# Mutating a minibinder against HPr

The target is the bacterial phosphocarrier protein HPr.

Target sequence: MVETTVTVRHEVGLHARPAAIFVKTAQGFDSSITLTNLTRGSDPVDAKSIIAVFKIAIAKDHEVRIQADGPDEEAALQSLKGLIESNFGE

Starting binder: SVSPAAILRLFKIALKIAIKNGRLLTKDEFREVARRNMSPEAADDVMAAFDDIRKDARKEIEKMKQ

Backbone model:
């Protein structure tokens, strides 16, 4: 199991388009992946469920924790961290 | 852009319709529900998430059958 903390810089937070990109990316890995909104103090949610990701209400400048546990956990963590850091390719 | 709260409300509405009809909404049906409940711009934005929203709706309906 690996984890990292990253700040979401997207101006409107993790709304429909960036959330869809993130969730589809997470679904491409075999590992279990969770996302936590540290700024709001949320419980961890399944990063492969878009409704669960919306429920933790990630906004601009929120700090989030990504946890990955599985055969491809390092690749998953780095891919998802990179996606957030690249502002979802925008 | 559309808020997470607005998307969650839309999901509940669409899920109720799917349960009543006994099947998931098509993409066009979901778009119509979205356009009746938000601006055309917000409805188009939420459509970027349609495939994932449908996956979660399918999971919710399957839980109800158990």
């Amino acid at each position: 199991m690996v984890e990292t903390t990253v700040t979401v810089r997207h101006e409107v937070g993790l709304h429909a388009r960036p959330a869809a990109i993130f969730v589809k990316t997470a679904q491409g890995f075999d590992s279990s992946i969770t996302l936590t909104n540290l700024t709001r103090g949320s419980d961890p949610v399944d990063a492969k469920s878009i409704i669960a990701v919306f429920k933790i209400a990630i906004a601009k400048d929120h700090e989030v924790r990504i946890q990955a546990d599985g055969p491809d956990e390092e690749a998953a963590l780095q891919s998802l961290k990179g996606l957030i850091e690249s502002n979802f390719g925008e | 852009s559309v808020s997470p709260a607005a998307i969650l409300r839309l999901f509940k509405i669409a899920l109720k319709i799917a349960i009543k009809n006994g099947r998931l909404l098509t993409k066009d049906e979901f778009r119509e529900v979205a356009r009746r409940n938000m601006s055309p711009e917000a409805a188009d934005d939420v459509m970027a998430a349609f495939d994932d929203i449908r996956k979660d709706a399918r999971k919710e309906i399957e839980k109800m059958k158990q």

All structures and outcomes here are computed predictions, not experimental measurements.

## Trial 1

Q: Binder K55, in helix 3, only grazes target Q27. What would you expect K55S to do to binding strength, if anything?

A: Probably nothing. Serine makes no lasting contact, suggesting that the lysine contributes little. The starting design remains the current lead.

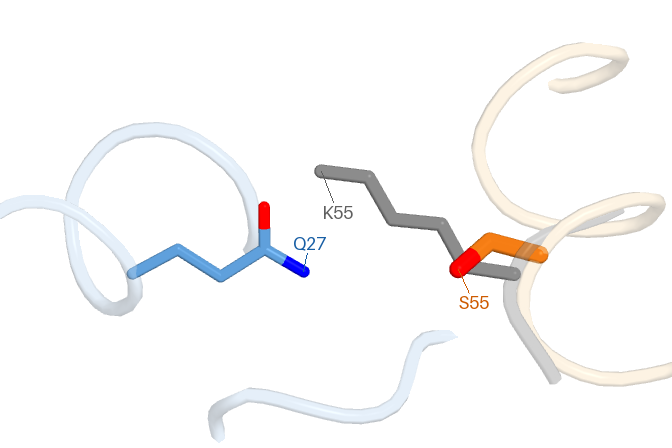
K55S near target Q27, with the old side chain gray, the new one orange and target residues blue. The close-ups each come from a single predicted structure, whose polar contacts are dashed; some don't hold up in repeat predictions, and the text doesn't count them.

## Trial 2

Q: Binder L8 rests against target I51, F54 and K55, D45 hydrogen-bonds to target H15, and A49 brushes target A16, A20 and I50. Binder D56 hydrogen-bonds to target S49 and the I50 and I51 backbone. Is L8D/D45E/A49N/D56Q predicted to be less sticky?

A: Yes, far less, and no reliable bound pose emerges. Charging a hydrophobic contact and disturbing D56's hydrogen bonds are plausible causes, but the effects cannot be separated.

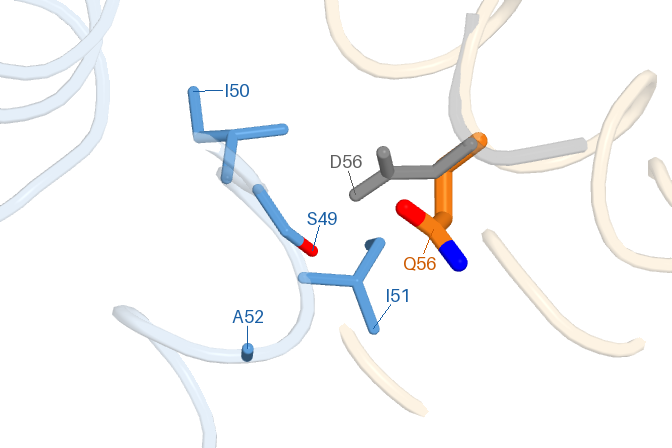
D56Q, overlaid on the earlier pose, beside target S49, I50, I51 and A52.

## Trial 3

Q: Binder D45 and D56 make those same hydrogen bonds, and D51 grazes target K24. Binder D52 forms a salt bridge with target K24, hydrogen-bonds to Q27 and touches I50. Should D45F/D51P/D52M/D56Y improve predicted binding, or be a liability?

A: It is a large predicted liability, leaving the pose uncertain. Three hydrogen-bonding aspartates disappear and proline may distort helix 3, so no single mutation can be blamed.

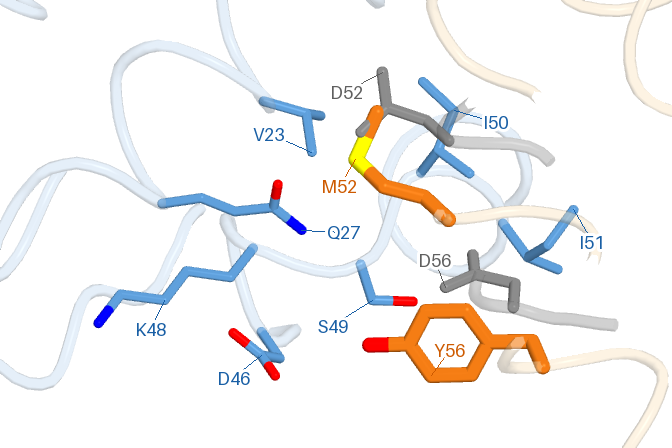
D52M and D56Y near target V23, Q27, S49, I50 and I51.

## Trial 4

Q: Binder F11, in helix 1, leans on target I51. How would you expect F11V to affect binding?

A: Probably very little, so it is not kept. Valine scarcely reaches I51. Elsewhere, binder A49 settles against target A16 and binder D52 loses its hydrogen bond to target Q27, changes that may roughly cancel.

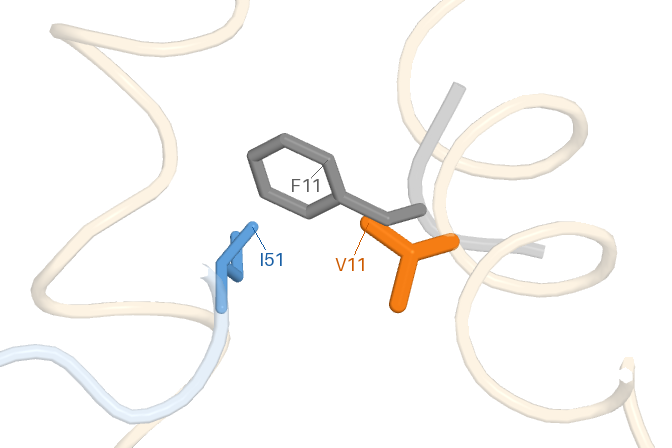
F11V beside target I51.

## Trial 5

Q: Binder D52, in helix 3, meets target K24, Q27 and I50. Is the binder expected to become less sticky with D52I?

A: No, it is predicted to be about equally sticky, and D52 stays. Isoleucine lies against target A20, V23, K24 and I50, and this nonpolar contact may just repay the lost salt bridge and hydrogen bond.

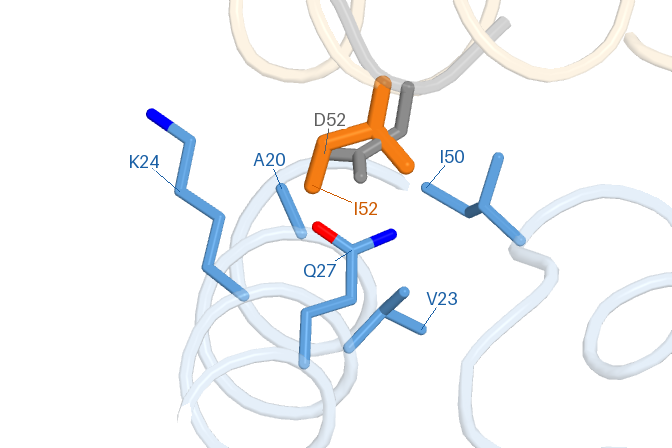
D52I among target A20, V23, K24, Q27 and I50.

## Trial 6

Q: Binder A49, in helix 3, hardly reaches target A16, A20 and I50. Does A49L improve modelled binding, or is it a liability?

A: It improves modelled binding and joins the current lead. Leucine reaches target F54, probably filling hydrophobic space that alanine leaves empty. Binder P4 also gains contact with target H15, while binder A48 loses target R17.

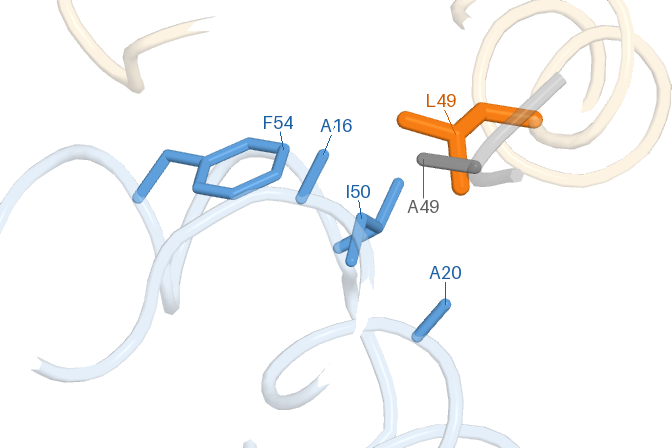
A49L among target A16, A20, I50 and F54.

## Trial 7

Q: In the current lead, binder D52 hydrogen-bonds to target Q27 and touches I50. What would you expect D52L to do to binding?

A: Probably strengthen it, and it is carried forward. Leucine nestles against target A20, K24 and I50, although binder I7 loses target A16. This patch, including the lysine's hydrocarbon stem, seems to suit leucine. Since isoleucine brings no gain in trial 5, side-chain shape or the presence of binder L49 may matter too.

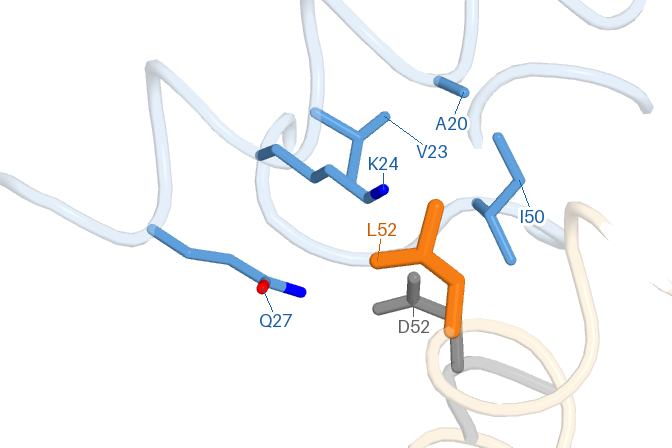
D52L among target A20, V23, K24, Q27 and I50.

## Trial 8

Q: Binder D56, in helix 3, sits against target S49 and I51, hydrogen-bonding to S49 and the I50 and I51 backbone. Does D56N make the modelled binder less sticky?

A: Yes, it is predicted to be less sticky, so D56 stays. Asparagine keeps the S49 bond but loses both backbone bonds, and a new hydrogen bond from binder K55 to target Q27 does not compensate. A carboxylate probably better suits the exposed backbone NH groups at the start of this target helix.

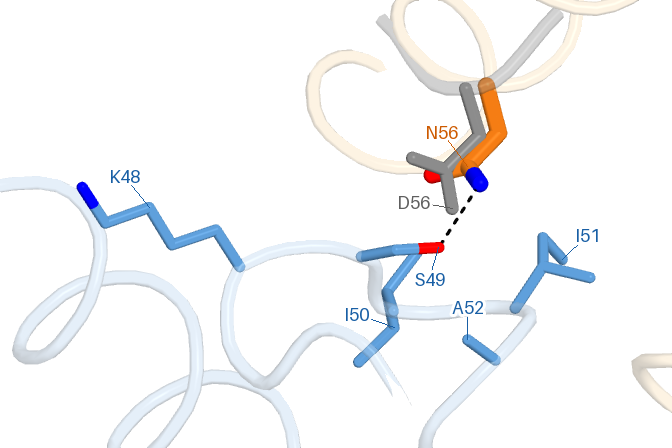
D56N beside target K48, S49, I50, I51 and A52.

## Trial 9

Q: Binder K55 now rests against target Q27. Is K55E a predicted improvement or a liability?

A: Neither: it is predicted to be neutral and is not kept. Glutamate finds no stable partner. As with serine, losing the Q27 contact appears to cost little.

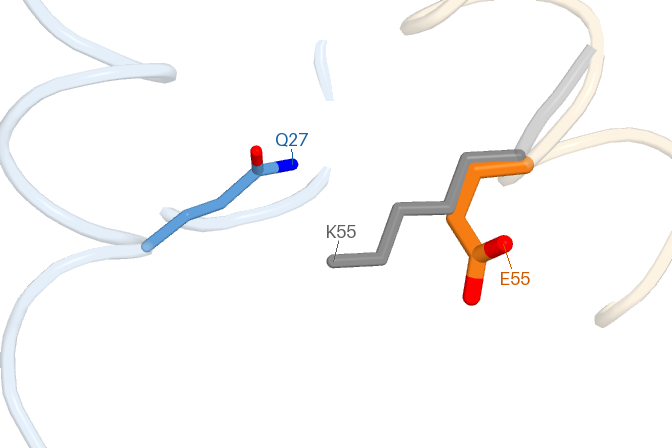
K55E near target Q27.

## Trial 10

Q: Binder L8, in helix 1, lies against target I51, F54 and K55. What effect on binding would you expect from L8K?

A: Probably a large weakening. The new lysine touches only target K55. It likely suffers both from losing hydrophobic contact and from bringing two positive charges together.

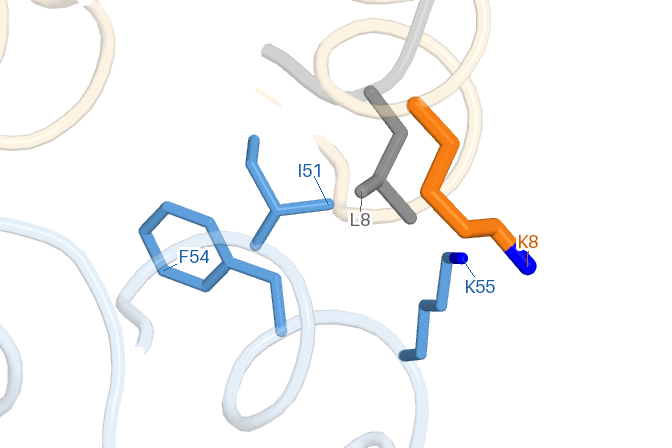
L8K beside target I51, F54 and K55.

## Trial 11

Q: Binder S3, in a loop, and A48, in helix 3, have no lasting target contacts. Binder L8 meets target I51, F54 and K55, while binder I53 grazes target I50. Is S3T/L8I/A48V/I53M expected to be less sticky?

A: No, it is predicted to be stickier and becomes the current lead. T3 stays free, I8 keeps target F54 and K55, V48 meets target A16, and M53 meets target I51. Binder L49 gains target I50 and binder L52 gains target V23, while binder P4 loses target H15 and binder K59 loses a salt bridge to target D46. Broader hydrophobic coverage may explain the gain, but no mutation earns individual credit.

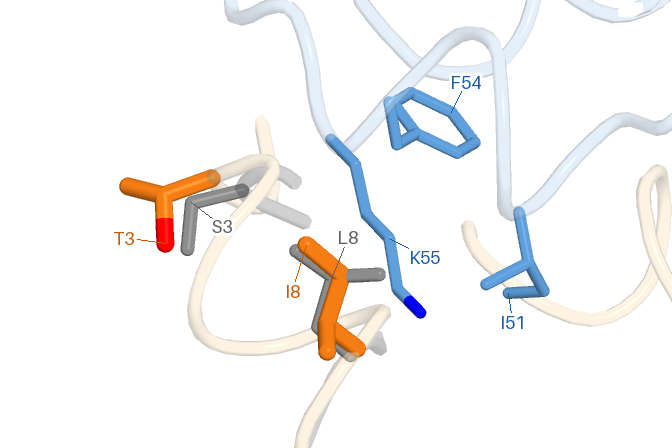
L8I and S3T, with target I51, F54 and K55.

## Trial 12

Q: Binder I7 and I8 touch target F54, with I8 also meeting target K55. Binder M53 touches target I51, and D56 bonds to target S49 and the adjoining backbone. Does I7V/I8R/M53I/D56N help or harm predicted binding?

A: It greatly harms predicted binding. V7 and R8 keep their partners, but I53 only skims target I50 and I51, and N56 loses the backbone bonds. Binder P4 regains target H15. D56N is unfavorable alone, and arginine beside target K55 may add repulsion.

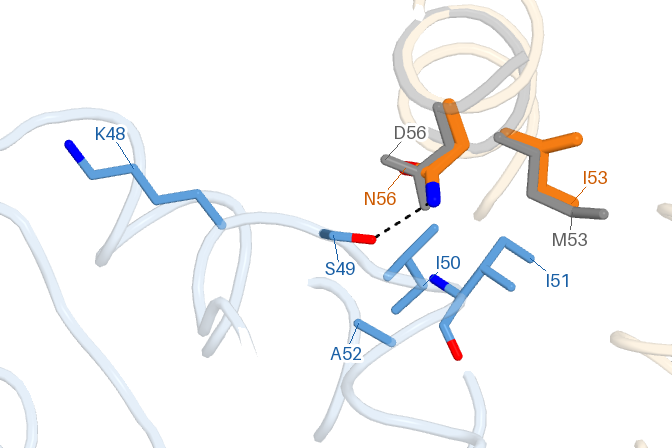
D56N and M53I near target S49, I50 and I51.

## Trial 13

Q: Binder S1 hydrogen-bonds to target H15, and V2 brushes target A16. Binder L49 contacts target A16, A20, I50 and F54, while D56 holds target S49, I50 and I51. What would you expect S1G/V2M/L49K/D56E to do to binding?

A: Probably weaken it severely, and no dependable pose is found. Lysine may bury a charge and glutamate may overshoot the backbone site, though neither is tested alone.

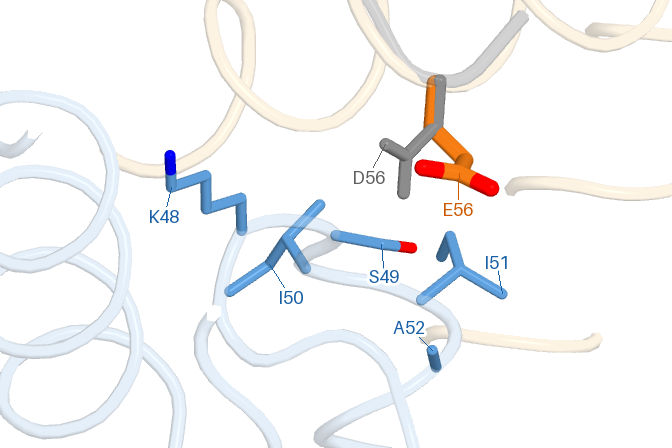
D56E, overlaid on the earlier pose, beside target S49, I50 and I51.

## Trial 14

Q: Binder S1, in the opening loop, hydrogen-bonds to target H15. Does S1T reduce predicted stickiness?

A: No, predicted stickiness is about equal, and S1 stays. Threonine touches H15 without the hydrogen bond, which therefore seems replaceable.

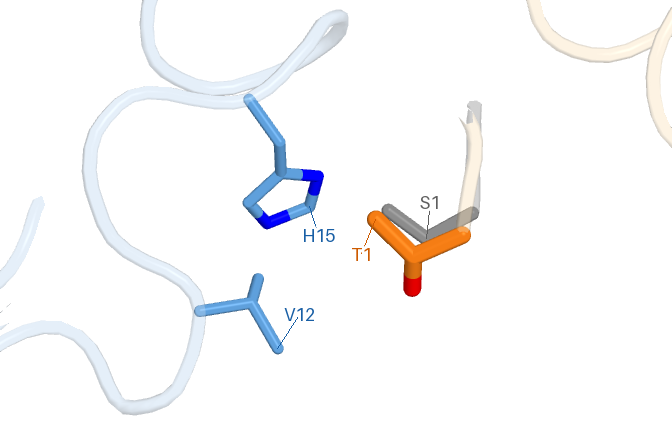
S1T near target V12 and H15.

## Trial 15

Q: Binder S1 bonds to target H15, I8 meets target F54 and K55, and F11 meets target I51. The binder's own K55 grazes target Q27. Is S1L/I8F/F11W/K55Q an expected improvement or a liability?

A: It is a large predicted liability. L1 touches target V12, F8 meets target I51 and K55 but not F54, W11 keeps target I51, and Q55 hydrogen-bonds to target Q27. Two bulkier side chains may crowd helix 1's contact face, but the cause is not isolated.

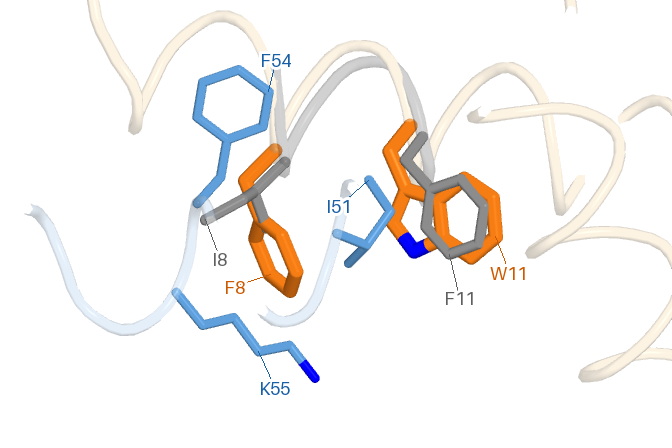
I8F and F11W beside target I51, F54 and K55.

## Trial 16

Q: Binder F11 rests on target I51. What, if anything, would you expect F11T to do to binding?

A: Probably weaken it greatly. Threonine still touches I51, so the contacts do not explain the drop. Similarly sized valine is tolerated in the starting design, so the polar hydroxyl may be responsible, though the surrounding sequence also differs.

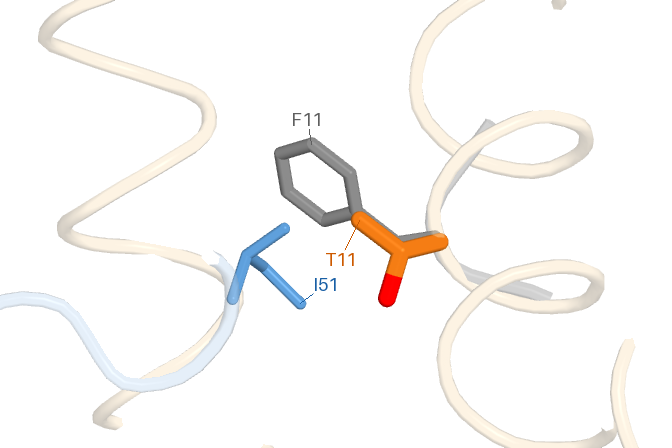
F11T beside target I51.

## What HPr wants from a binder

The best design carries S3T/L8I/A48V/A49L/D52L/I53M. Its interface is confidently modelled, and it is predicted to bind far better than the start.

Final binder: SVTPAAIIRLFKIALKIAIKNGRLLTKDEFREVARRNMSPEAADDVMVLFDLMRKDARKEIEKMKQ

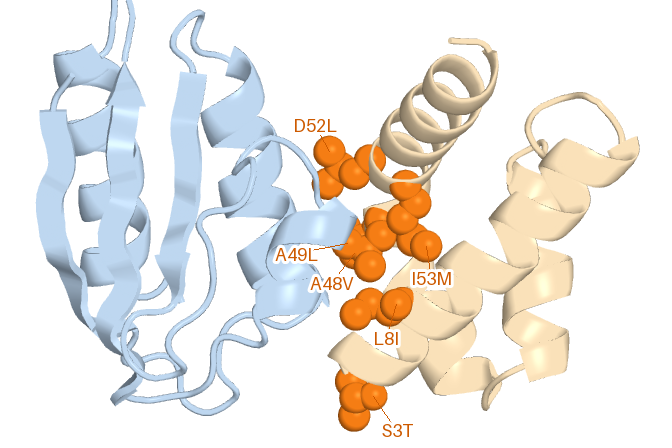
The final complex, with the target pale blue, the binder pale orange and side chains that differ from the start as orange spheres.

The predictions favor a hydrophobic face with one precise polar anchor. That anchor is binder D56, which hydrogen-bonds to target S49 and the I50 and I51 backbone. Along helix 3, they favor leucine at 49 against target A16, A20, I50 and F54, and leucine at 52 against target A20, V23, K24 and I50. Binder V48 and M53 extend this surface, though their support comes only from a combined trial.

In helix 1, binder P4, I7 and a leucine or isoleucine at 8 cover target F54, while a nonpolar residue at 11 faces target I51. Binder position 55 tolerates serine or glutamate, and position 1 tolerates threonine.

The predictions argue against lysine at binder position 8, threonine at 11 and even the conservative asparagine at 56. Polar or charged residues at 49, proline in helix 3 and bulkier aromatics at 8 and 11 are also suspect, but appear only alongside other mutations.